The target was a Halobacterial output domain-containing protein from Marivita, possibly a single domain of it.

Target sequence: MSECARTPVETSRCVIEAILRDLSDTYTGLDGGGIASITQDATWKYTVAIAREERLDLITYTVVLHDDGMVEITDRAKSTKSY

Starting antibody Fv, with VH and VL each numbered sequentially: VH: EVQLQQSGAELVKPGASVKLSCTASGFTIIDDIIHWVKQRPEQGLEWIGRIDARDGDTKYDPKFQGKATITADTSSNTAYLQLSSLTSEDTAVYYCARLGKRNYWGQGTTLTVSS VL: DIVLTQSQKFMSTSVGDRVSVTCKASQNIERYLAWYQQKPGQSPKALIYSARYRTSGVPDRFTGSGSGTDFTLTISNVQSEDLAEYFCQQDDEYPYTFGGGTKLEIK

Folding the sequences together gives this model.
Amino acid sequence: MSECARTPVETSRCVIEAILRDLSDTYTGLDGGGIASITQDATWKYTVAIAREERLDLITYTVVLHDDGMVEITDRAKSTKSY
Amino acid sequence: EVQLQQSGAELVKPGASVKLSCTASGFTIIDDIIHWVKQRPEQGLEWIGRIDARDGDTKYDPKFQGKATITADTSSNTAYLQLSSLTSEDTAVYYCARLGKRNYWGQGTTLTVSS
Amino acid sequence: DIVLTQSQKFMSTSVGDRVSVTCKASQNIERYLAWYQQKPGQSPKALIYSARYRTSGVPDRFTGSGSGTDFTLTISNVQSEDLAEYFCQQDDEYPYTFGGGTKLEIK
């Protein structure tokens, strides 16, 4: 069980760690350049750009910090742009 | 205990509009994304769209753009699906749901569009 | 749109058996696939999210596997209450889409 302190920097750290864990479970191949950017689009909404060999995957994450200090990804969707 | 309680069955005429409701208990709708799904026996399950009640952000399947409008009222902890210009193709069971890890589906609302 | 194909519309089995329900995606969806159970007259119930994780309260006999385009829901030690229709659903890209379903019958 991990808890996340509710200071702005610690909350951001916990959110980014949850997103990185989701990506690590998913993107295990050797192709591409990895994470190109992480952008906060709005409160609790982040877009990650993943560089792939012939494309850029834009993955939008929606997150919530629960009262018990746990971060959860509540929505996720990918879109793809060709280079 | 989490619940999504949906409004009762509707019988409506073609051309009308209807607004279906989905009230959450055991959680607040700002803590999750509410999705709407249509089910017909021959066409199966179709995702309509979803709303983030924290900021009102919506996403729709293009097939339902212009047909469906998803809204939320945080003070009543309720999400809504409005369907316009009803035709027989809109006859279906409609579900509201949380998807993913915290998955939970409402009981469904049967909509019948009949002349 | 991402098309999910469940090639077997019906499957028949007996209590105690092991069955596998398959789902093929029209493109690589990584691991972003869920499995649902729908019993007659009921709303869908999630069994598996992210291809391999059981949702809370789902018995160990339900397991999910696969990634990319080919996915499998395996039901070990089938029970009479497993009589249901099983759907896959992808949450990789909008619009989210569902498979056509596989009805499991228990002899």

All structures and binding effects described here were predicted by computation, not measured in a laboratory.

The first step changed VH aspartate 31 to leucine and VL aspartate 92 to arginine. VH Asp31 had only grazed target Val64, His66 and Thr74, while VL Asp92 had formed salt bridges with target Arg76 and Lys78. The variant was predicted to bind far less strongly, so the starting design remained the parent sequence, the best design so far. No reliable pose emerged. Placing arginine beside two positive side chains may have turned attraction into repulsion.

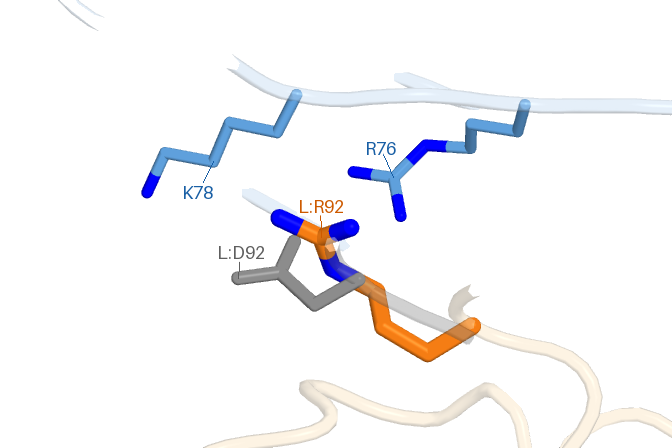
VL aspartate 92 to arginine, with the old side chain in gray, the new one in orange, and target Arg76 and Lys78 in blue. Here and below, any dashes link polar atoms that lie close in one sampled model; the description keeps to bonds found in a majority of the models.

The next step made three VH substitutions: aspartate 31 to tryptophan, arginine 54 to tryptophan and aspartate 55 to phenylalanine. Asp31 had made little contact, Arg54 had rested against target Trp44, and Asp55 had paired with target Lys45. When these were applied, predicted binding fell sharply, and they were dropped. The complex could not be modelled with confidence. Three bulky rings may have been hard to accommodate, and one displaced a salt bridge partner.

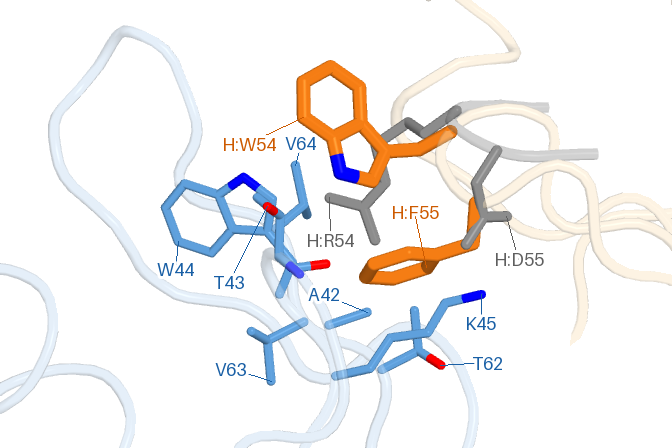
VH aspartate 55 to phenylalanine and arginine 54 to tryptophan, overlaid on the parent pose near target Trp44, Lys45 and Val63.

VH arginine 50 to histidine was then combined with VL tyrosine 32 to phenylalanine. Arg50 had formed a salt bridge with target Asp75, and Tyr32 had hydrogen-bonded to target Asp22, Thr26 and Arg76. Under these substitutions, predicted affinity went down, and the parent sequence stood. The antibody adopted a different pose, with His50 making no stable contact and Phe32 lying against target Thr26, Tyr27, Ile59 and Lys78. Losing polar anchors on both chains may have allowed the shift.

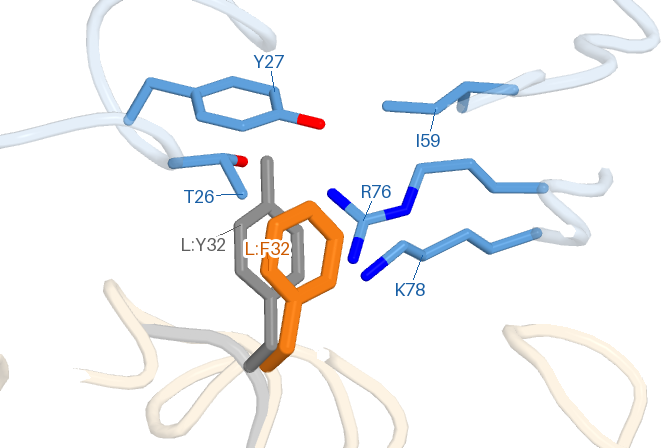
VL tyrosine 32 to phenylalanine, with the parent overlaid on the variant's pose, among target Thr26, Tyr27, Ile59, Arg76 and Lys78.

Step four changed VH lysine 101 to valine, VL arginine 31 to asparagine and VL tyrosine 53 to arginine. Lys101 had lacked a stable contact, Arg31 had bonded to target Asp22 and Thr26, and Tyr53 had brushed target Asp25. The variant was expected to bind much less strongly and was discarded. Without a trustworthy pose the cause stayed open, although asparagine could not have reproduced the salt bridge from Arg31 to target Asp22.

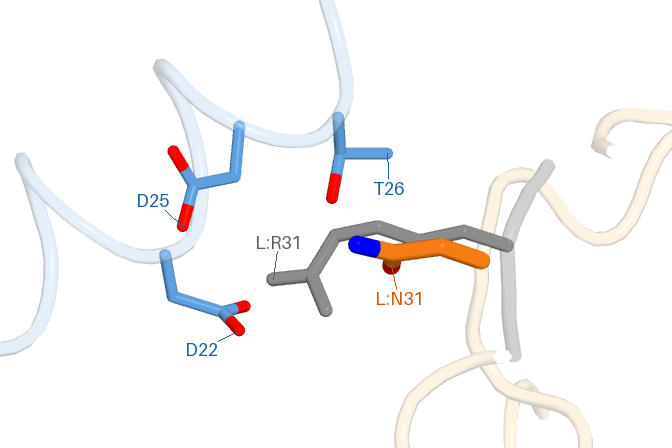
VL arginine 31 to asparagine, overlaid on the parent pose beside target Asp22, Asp25 and Thr26.

Step five combined VH isoleucine 33 to alanine, VH glycine 100 to leucine and, again, VL tyrosine 53 to arginine. Ile33 had lain against target Thr74 and Asp75, Gly100 had made no lasting contact, and Tyr53 had skimmed target Asp25. With these in place, computed binding rose greatly, and the variant became the parent sequence. Ala33 still touched target Asp75, Leu100 packed against target Asp75 and Arg76, and Arg53 formed a salt bridge with target Asp25. Leucine plausibly filled empty space while arginine supplied a complementary charge, but their shares could not be separated.

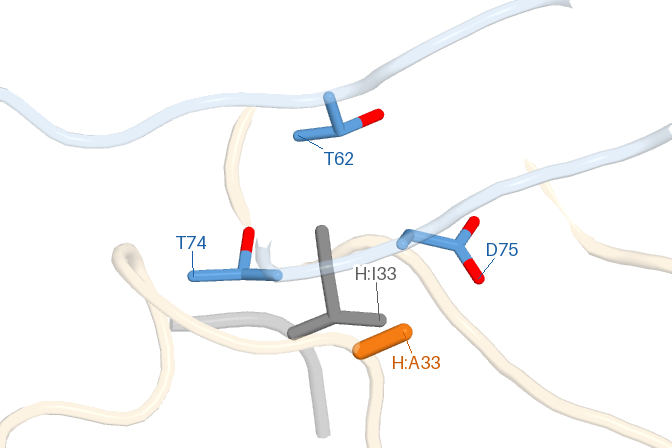
VH isoleucine 33 to alanine, with target Thr62, Thr74 and Asp75.

Next came VH arginine 54 to glycine, VH leucine 100 to glycine and VL glutamate 30 to aspartate. Arg54 had touched target Trp44, Leu100 had covered target Asp75 and Arg76, and Glu30 had formed salt bridges with target Arg52, Arg55 and Lys78. Modelled affinity declined, and none was kept. Neither glycine held a contact, and Asp30 stayed beside target Tyr27 and Thr28 without the salt bridges. All three substitutions shortened or removed a side chain, probably costing both packing and electrostatic reach.

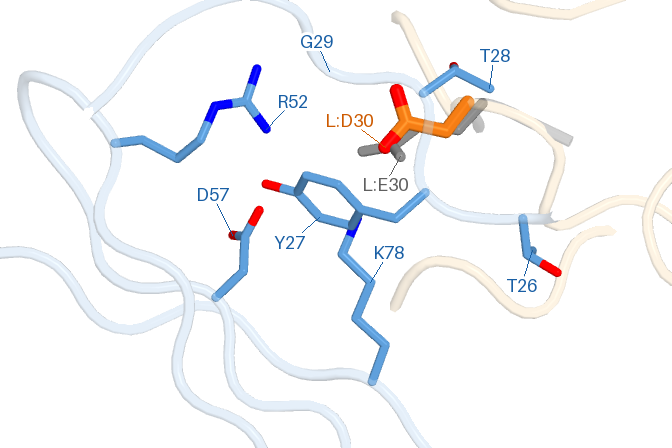
VL glutamate 30 to aspartate, with target Tyr27, Thr28, Arg52, Asp57 and Lys78.

Step seven paired VH alanine 33 to glutamine with VL tyrosine 32 to histidine. Ala33 had touched target Asp75, and Tyr32 had packed against target Thr26, Tyr27, Arg76 and Lys78. The variant was predicted to bind about as strongly, and the parent sequence was retained. Gln33 hydrogen-bonded to target Thr74 and His32 to target Thr26, but the smaller ring covered less surface. Gains and losses may have balanced.

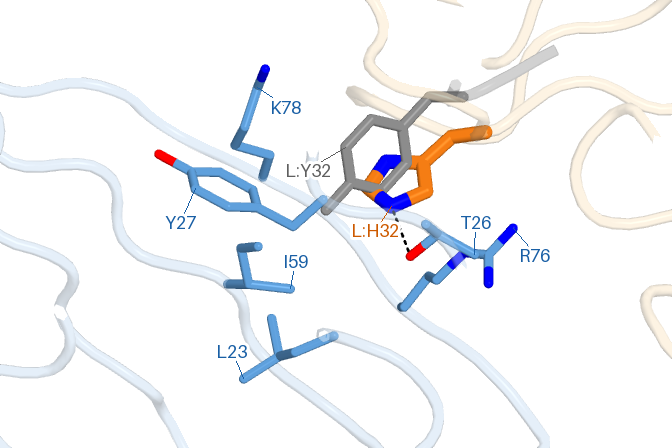
VL tyrosine 32 to histidine, with target Thr26, Tyr27, Arg76 and Lys78.

Three VL substitutions followed: glutamate 30 to glycine, tyrosine 32 to methionine and tyrosine 96 to phenylalanine. Glu30 had engaged target Arg52, Arg55 and Lys78, Tyr32 had lain between target Thr26 and Arg76, and Tyr96 had hydrogen-bonded to the backbone of target Arg76. Once they were applied, predicted binding went down, so they were set aside. Met32 preserved much of the packing, whereas Gly30 and Phe96 made only faint contact. The missing carboxylate and hydroxyl were the likelier causes.

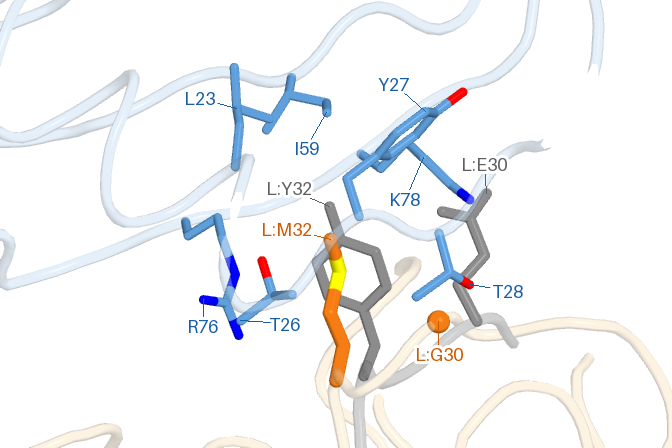
VL glutamate 30 to glycine and tyrosine 32 to methionine, with target Thr26, Tyr27, Thr28 and Arg76.

Step nine changed VH aspartate 31 to glutamate and VL aspartate 91 to serine. Asp31 had touched target Val64 and bonded through its backbone to target Thr74, while Asp91 had formed a salt bridge with target Arg76. Under this pair, computed affinity dropped steeply, and the parent sequence stayed. Glu31 kept only the Val64 contact, and Ser91 reached target Arg76 through a backbone hydrogen bond. Losing the charge pair probably mattered, although the VH substitution may also have contributed.

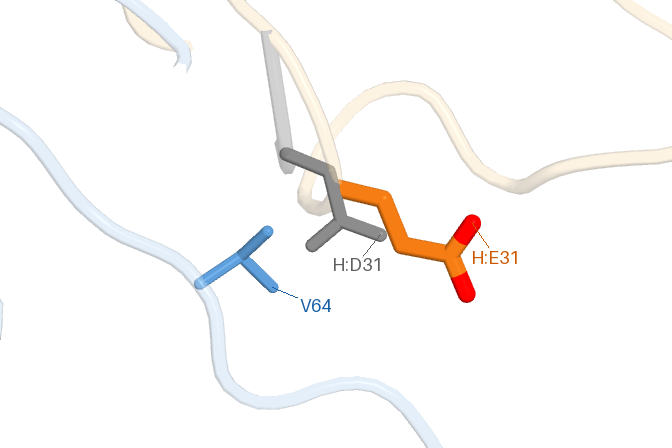
VH aspartate 31 to glutamate, beside target Val64.

Step ten introduced VH aspartate 31 to serine, VH aspartate 57 to tyrosine and VL tyrosine 94 to valine. Asp31 had contacted target Val64 and Thr74, Asp57 had no steady partner in this parent, and Tyr94 had rested on target Ala77. The variant was modelled as binding far less strongly and was rejected. Ser31 kept the backbone bond but left target Val64, Tyr57 hardly reached target Lys45, and Val94 lost target Ala77. Reduced packing was a possible cause, though these modest changes did not fully explain so large a fall.

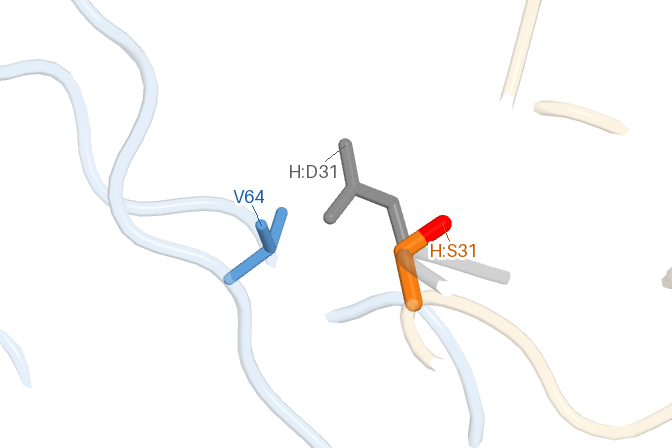
VH aspartate 31 to serine, beside target Val64.

The following step changed VH arginine 54 to methionine and VH leucine 100 to glutamate. Arg54 had leaned on target Trp44, and Leu100 on target Asp75 and Arg76. With both applied, predicted binding decreased, and neither was carried forward. Met54 packed against target Trp44 and Thr62, and Glu100 gained a salt bridge with target Arg76. That bridge may not have repaid the loss of leucine's packing and the cost of bringing a negative charge near target Asp75.

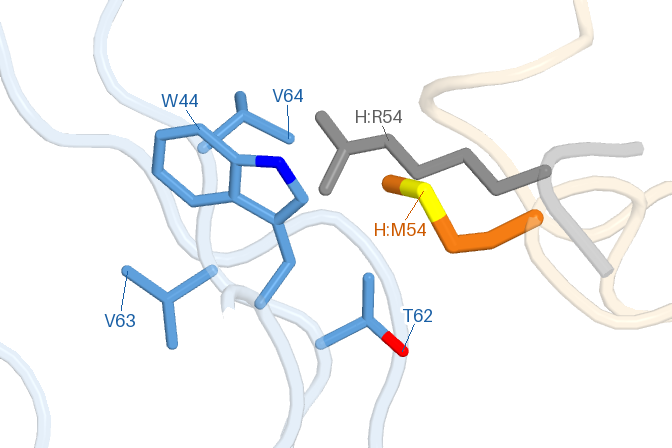
VH arginine 54 to methionine, with target Trp44, Thr62, Val63 and Val64.

Step twelve changed only VH arginine 102 to leucine. Arg102 had packed against target Glu72 and Thr74 and formed a salt bridge with that glutamate. Under this substitution, expected affinity went down, so arginine stayed. Leu102 still touched target Glu72 but could not pair with its charge, suggesting that nonpolar contact alone was a poor replacement here.

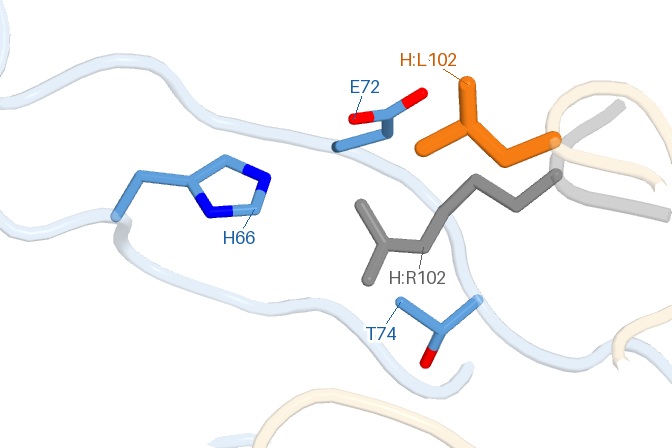
VH arginine 102 to leucine, with target His66, Glu72 and Thr74.

Step thirteen changed VH arginine 98 to lysine, at a position that had made no consistent contact with the target. The variant was predicted to bind more strongly and became the parent sequence. Lys98 formed a salt bridge with target Glu72, and VL Tyr94 gained a hydrogen bond to target Asp75. Since both side chains were positive, the benefit probably came from geometry, with the slimmer lysine placing its charge where the glutamate could use it.

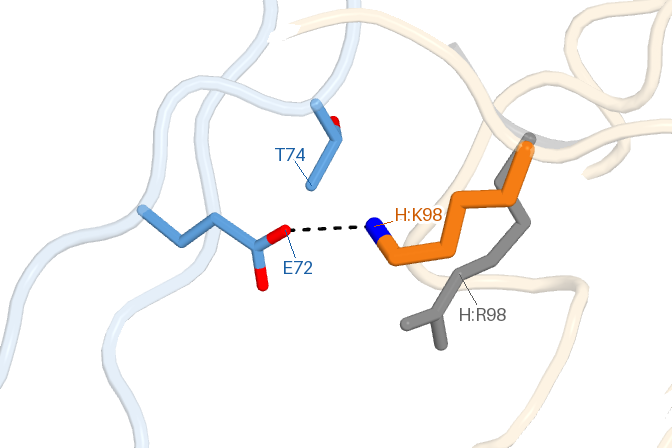
VH arginine 98 to lysine, with target Glu72 and Thr74.

VH leucine 100 to arginine was next combined with VL aspartate 91 to glutamate. Leu100 had packed on target Asp75 and Arg76, and Asp91 had paired with the same arginine. When these were introduced, modelled binding fell, and the parent sequence was unchanged. Arg100 packed against target Ile73, Asp75 and Arg76 but brought its positive charge close to that of Arg76. Glu91 made a backbone hydrogen bond in place of the salt bridge. Repulsion and a misplaced carboxylate could each have contributed.

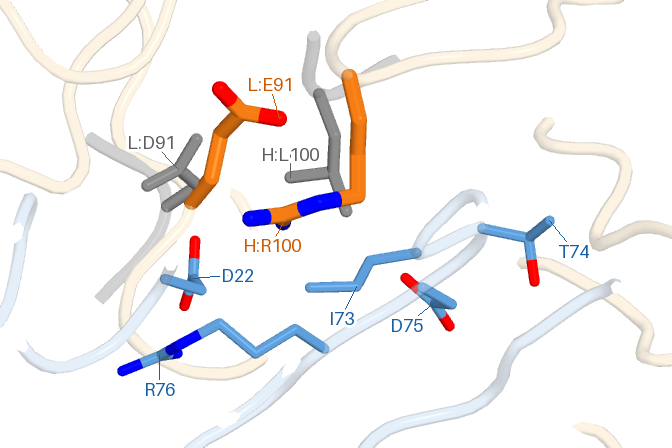
VH leucine 100 to arginine and VL aspartate 91 to glutamate, with target Ile73, Asp75 and Arg76.

Step fifteen changed VH aspartate 55 to valine, VH arginine 102 to lysine and VL aspartate 92 to threonine. The old residues had formed salt bridges with target Lys45, Glu72 and Lys78, respectively. Predicted affinity dropped greatly, and the set was discarded. Val55 lost contact, Lys102 merely touched target Glu72, and Thr92 bonded to target Lys78 only backbone to backbone. The combined loss of charge pairs was the likely cause, and even lysine did not reproduce the arginine's bridge.

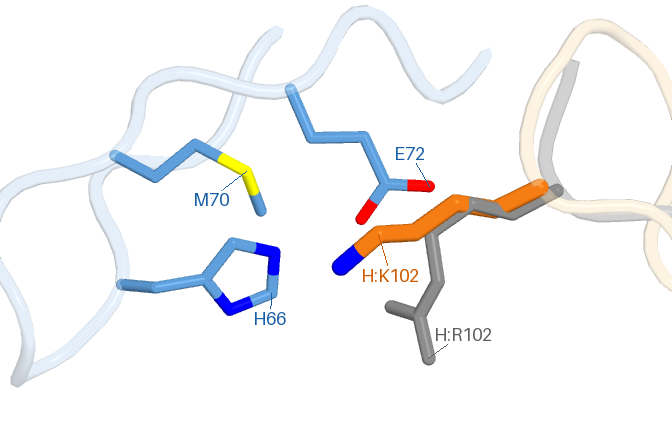
VH arginine 102 to lysine, with target His66, Met70 and Glu72.

Step sixteen revisited VL tyrosine 32 to histidine, this time alone. In this parent, Tyr32 had packed against target Thr26 and Arg76. The variant was expected to bind about as strongly, so tyrosine was retained. His32 kept that packing and hydrogen-bonded to target Thr26, while nearby VL Glu30 lost its bridge to target Arg52. Either polar ring appeared to suit the site.

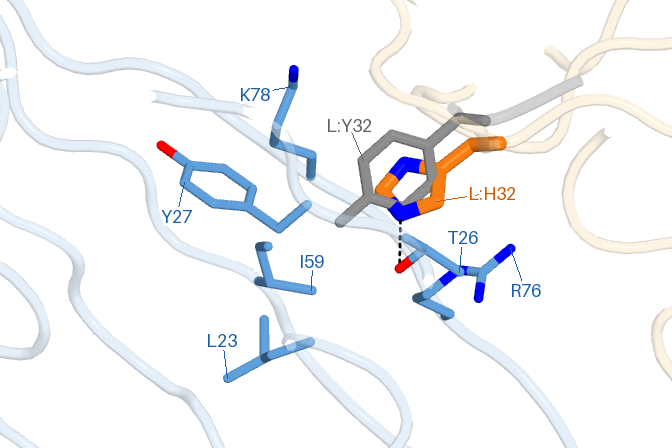
VL tyrosine 32 to histidine, shown among target Leu23, Thr26, Tyr27 and Arg76.

Step seventeen combined VH aspartate 52 to asparagine with VL tyrosine 94 to phenylalanine. Asp52 had only grazed target Lys45 and Thr62, while Tyr94 had packed on target Ala77 and hydrogen-bonded to target Asp75. With the pair applied, computed binding went up, and this became the parent sequence. Asn52 hydrogen-bonded to target Thr62 and Asp75, and Phe94 stayed on target Ala77. An amide could donate a hydrogen bond to Asp75 where a carboxylate would be repelled, perhaps offsetting the lost hydroxyl, but neither substitution was tested alone.

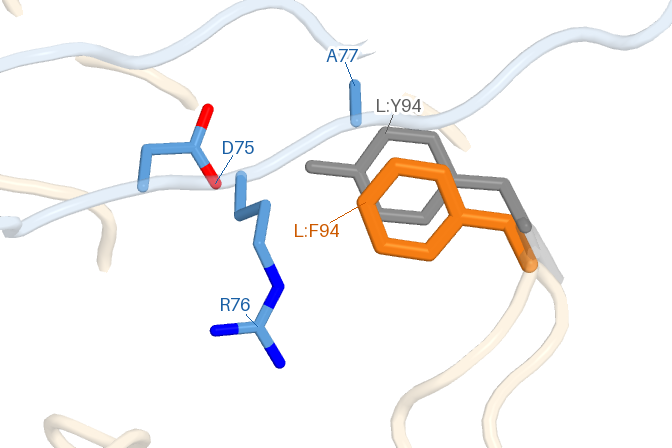
VL tyrosine 94 to phenylalanine, with target Asp75, Arg76 and Ala77.

Step eighteen changed VH leucine 100 to threonine, VL aspartate 91 to leucine and VL aspartate 92 to serine. Leu100 had covered target Ile73, Asp75 and Arg76, and the aspartates had paired with target Arg76 and Lys78. Under these substitutions, predicted affinity went down, and they were not kept. Thr100 touched only target Thr74, while Leu91 and Ser92 scarcely reached the basic residues. Less packing and the missing salt bridges probably accounted for the decline.

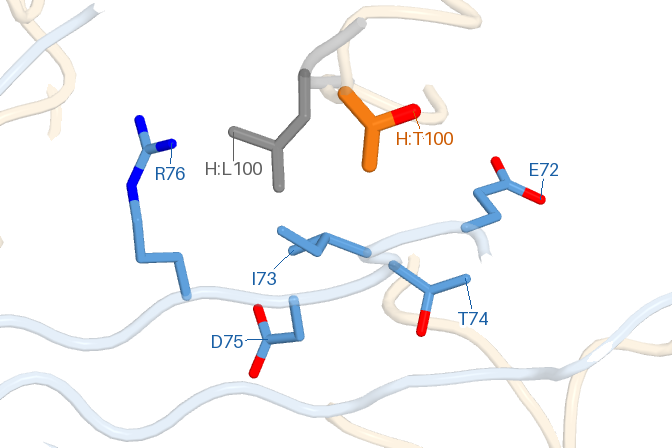
VH leucine 100 to threonine, with target Ile73, Thr74, Asp75 and Arg76.

The best design overall came from step seventeen and was predicted to bind far more strongly than the start, with a confidently modelled interface. It carried Ala33, Asn52, Lys98 and Leu100 in VH, and Arg53 and Phe94 in VL.

Final sequence: VH: EVQLQQSGAELVKPGASVKLSCTASGFTIIDDAIHWVKQRPEQGLEWIGRINARDGDTKYDPKFQGKATITADTSSNTAYLQLSSLTSEDTAVYYCAKLLKRNYWGQGTTLTVSS VL: DIVLTQSQKFMSTSVGDRVSVTCKASQNIERYLAWYQQKPGQSPKALIYSARRRTSGVPDRFTGSGSGTDFTLTISNVQSEDLAEYFCQQDDEFPYTFGGGTKLEIK

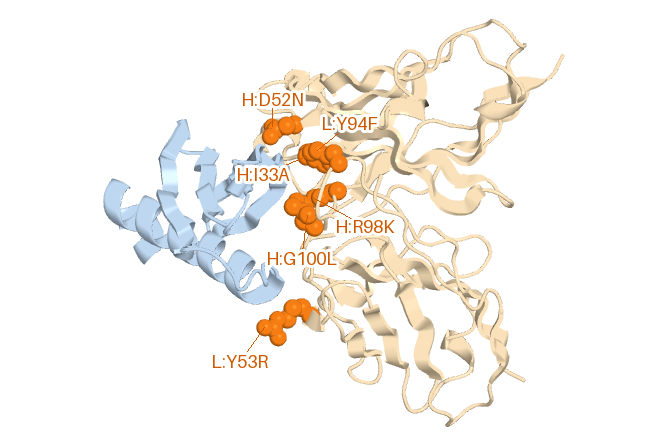
The final complex, with the target in pale blue, the antibody in pale orange and side chains differing from the start as orange spheres.

Overall, the predictions favored precise charge matching along the target strand from Glu72 to Lys78. VH Lys98 and Arg102 met target Glu72, the clearest preferences because each position was tested alone. VH Arg50 and the neutral Asn52 engaged target Asp75, while VL Asp91 and Asp92 met target Arg76 and Lys78. Beyond that strand, the favored design used the long acidic VL Glu30 for target Arg52 and Arg55, and the basic VL Arg53 for target Asp25.

Between these charges, the predictions favored a nonpolar leucine at VH 100 over target Ile73, Asp75 and Arg76, an aromatic ring at VL 94 on target Ala77, and tyrosine or histidine at VL 32 against target Thr26. They disfavored variants that removed the acids at VL 30, 91 or 92, put a small or charged residue at VH 100, or replaced VH Asp31 beside target Val64, although those substitutions always came with others. Keeping a charge was also no guarantee, since exchanging aspartate with glutamate, or arginine with lysine, could make or break a modelled salt bridge.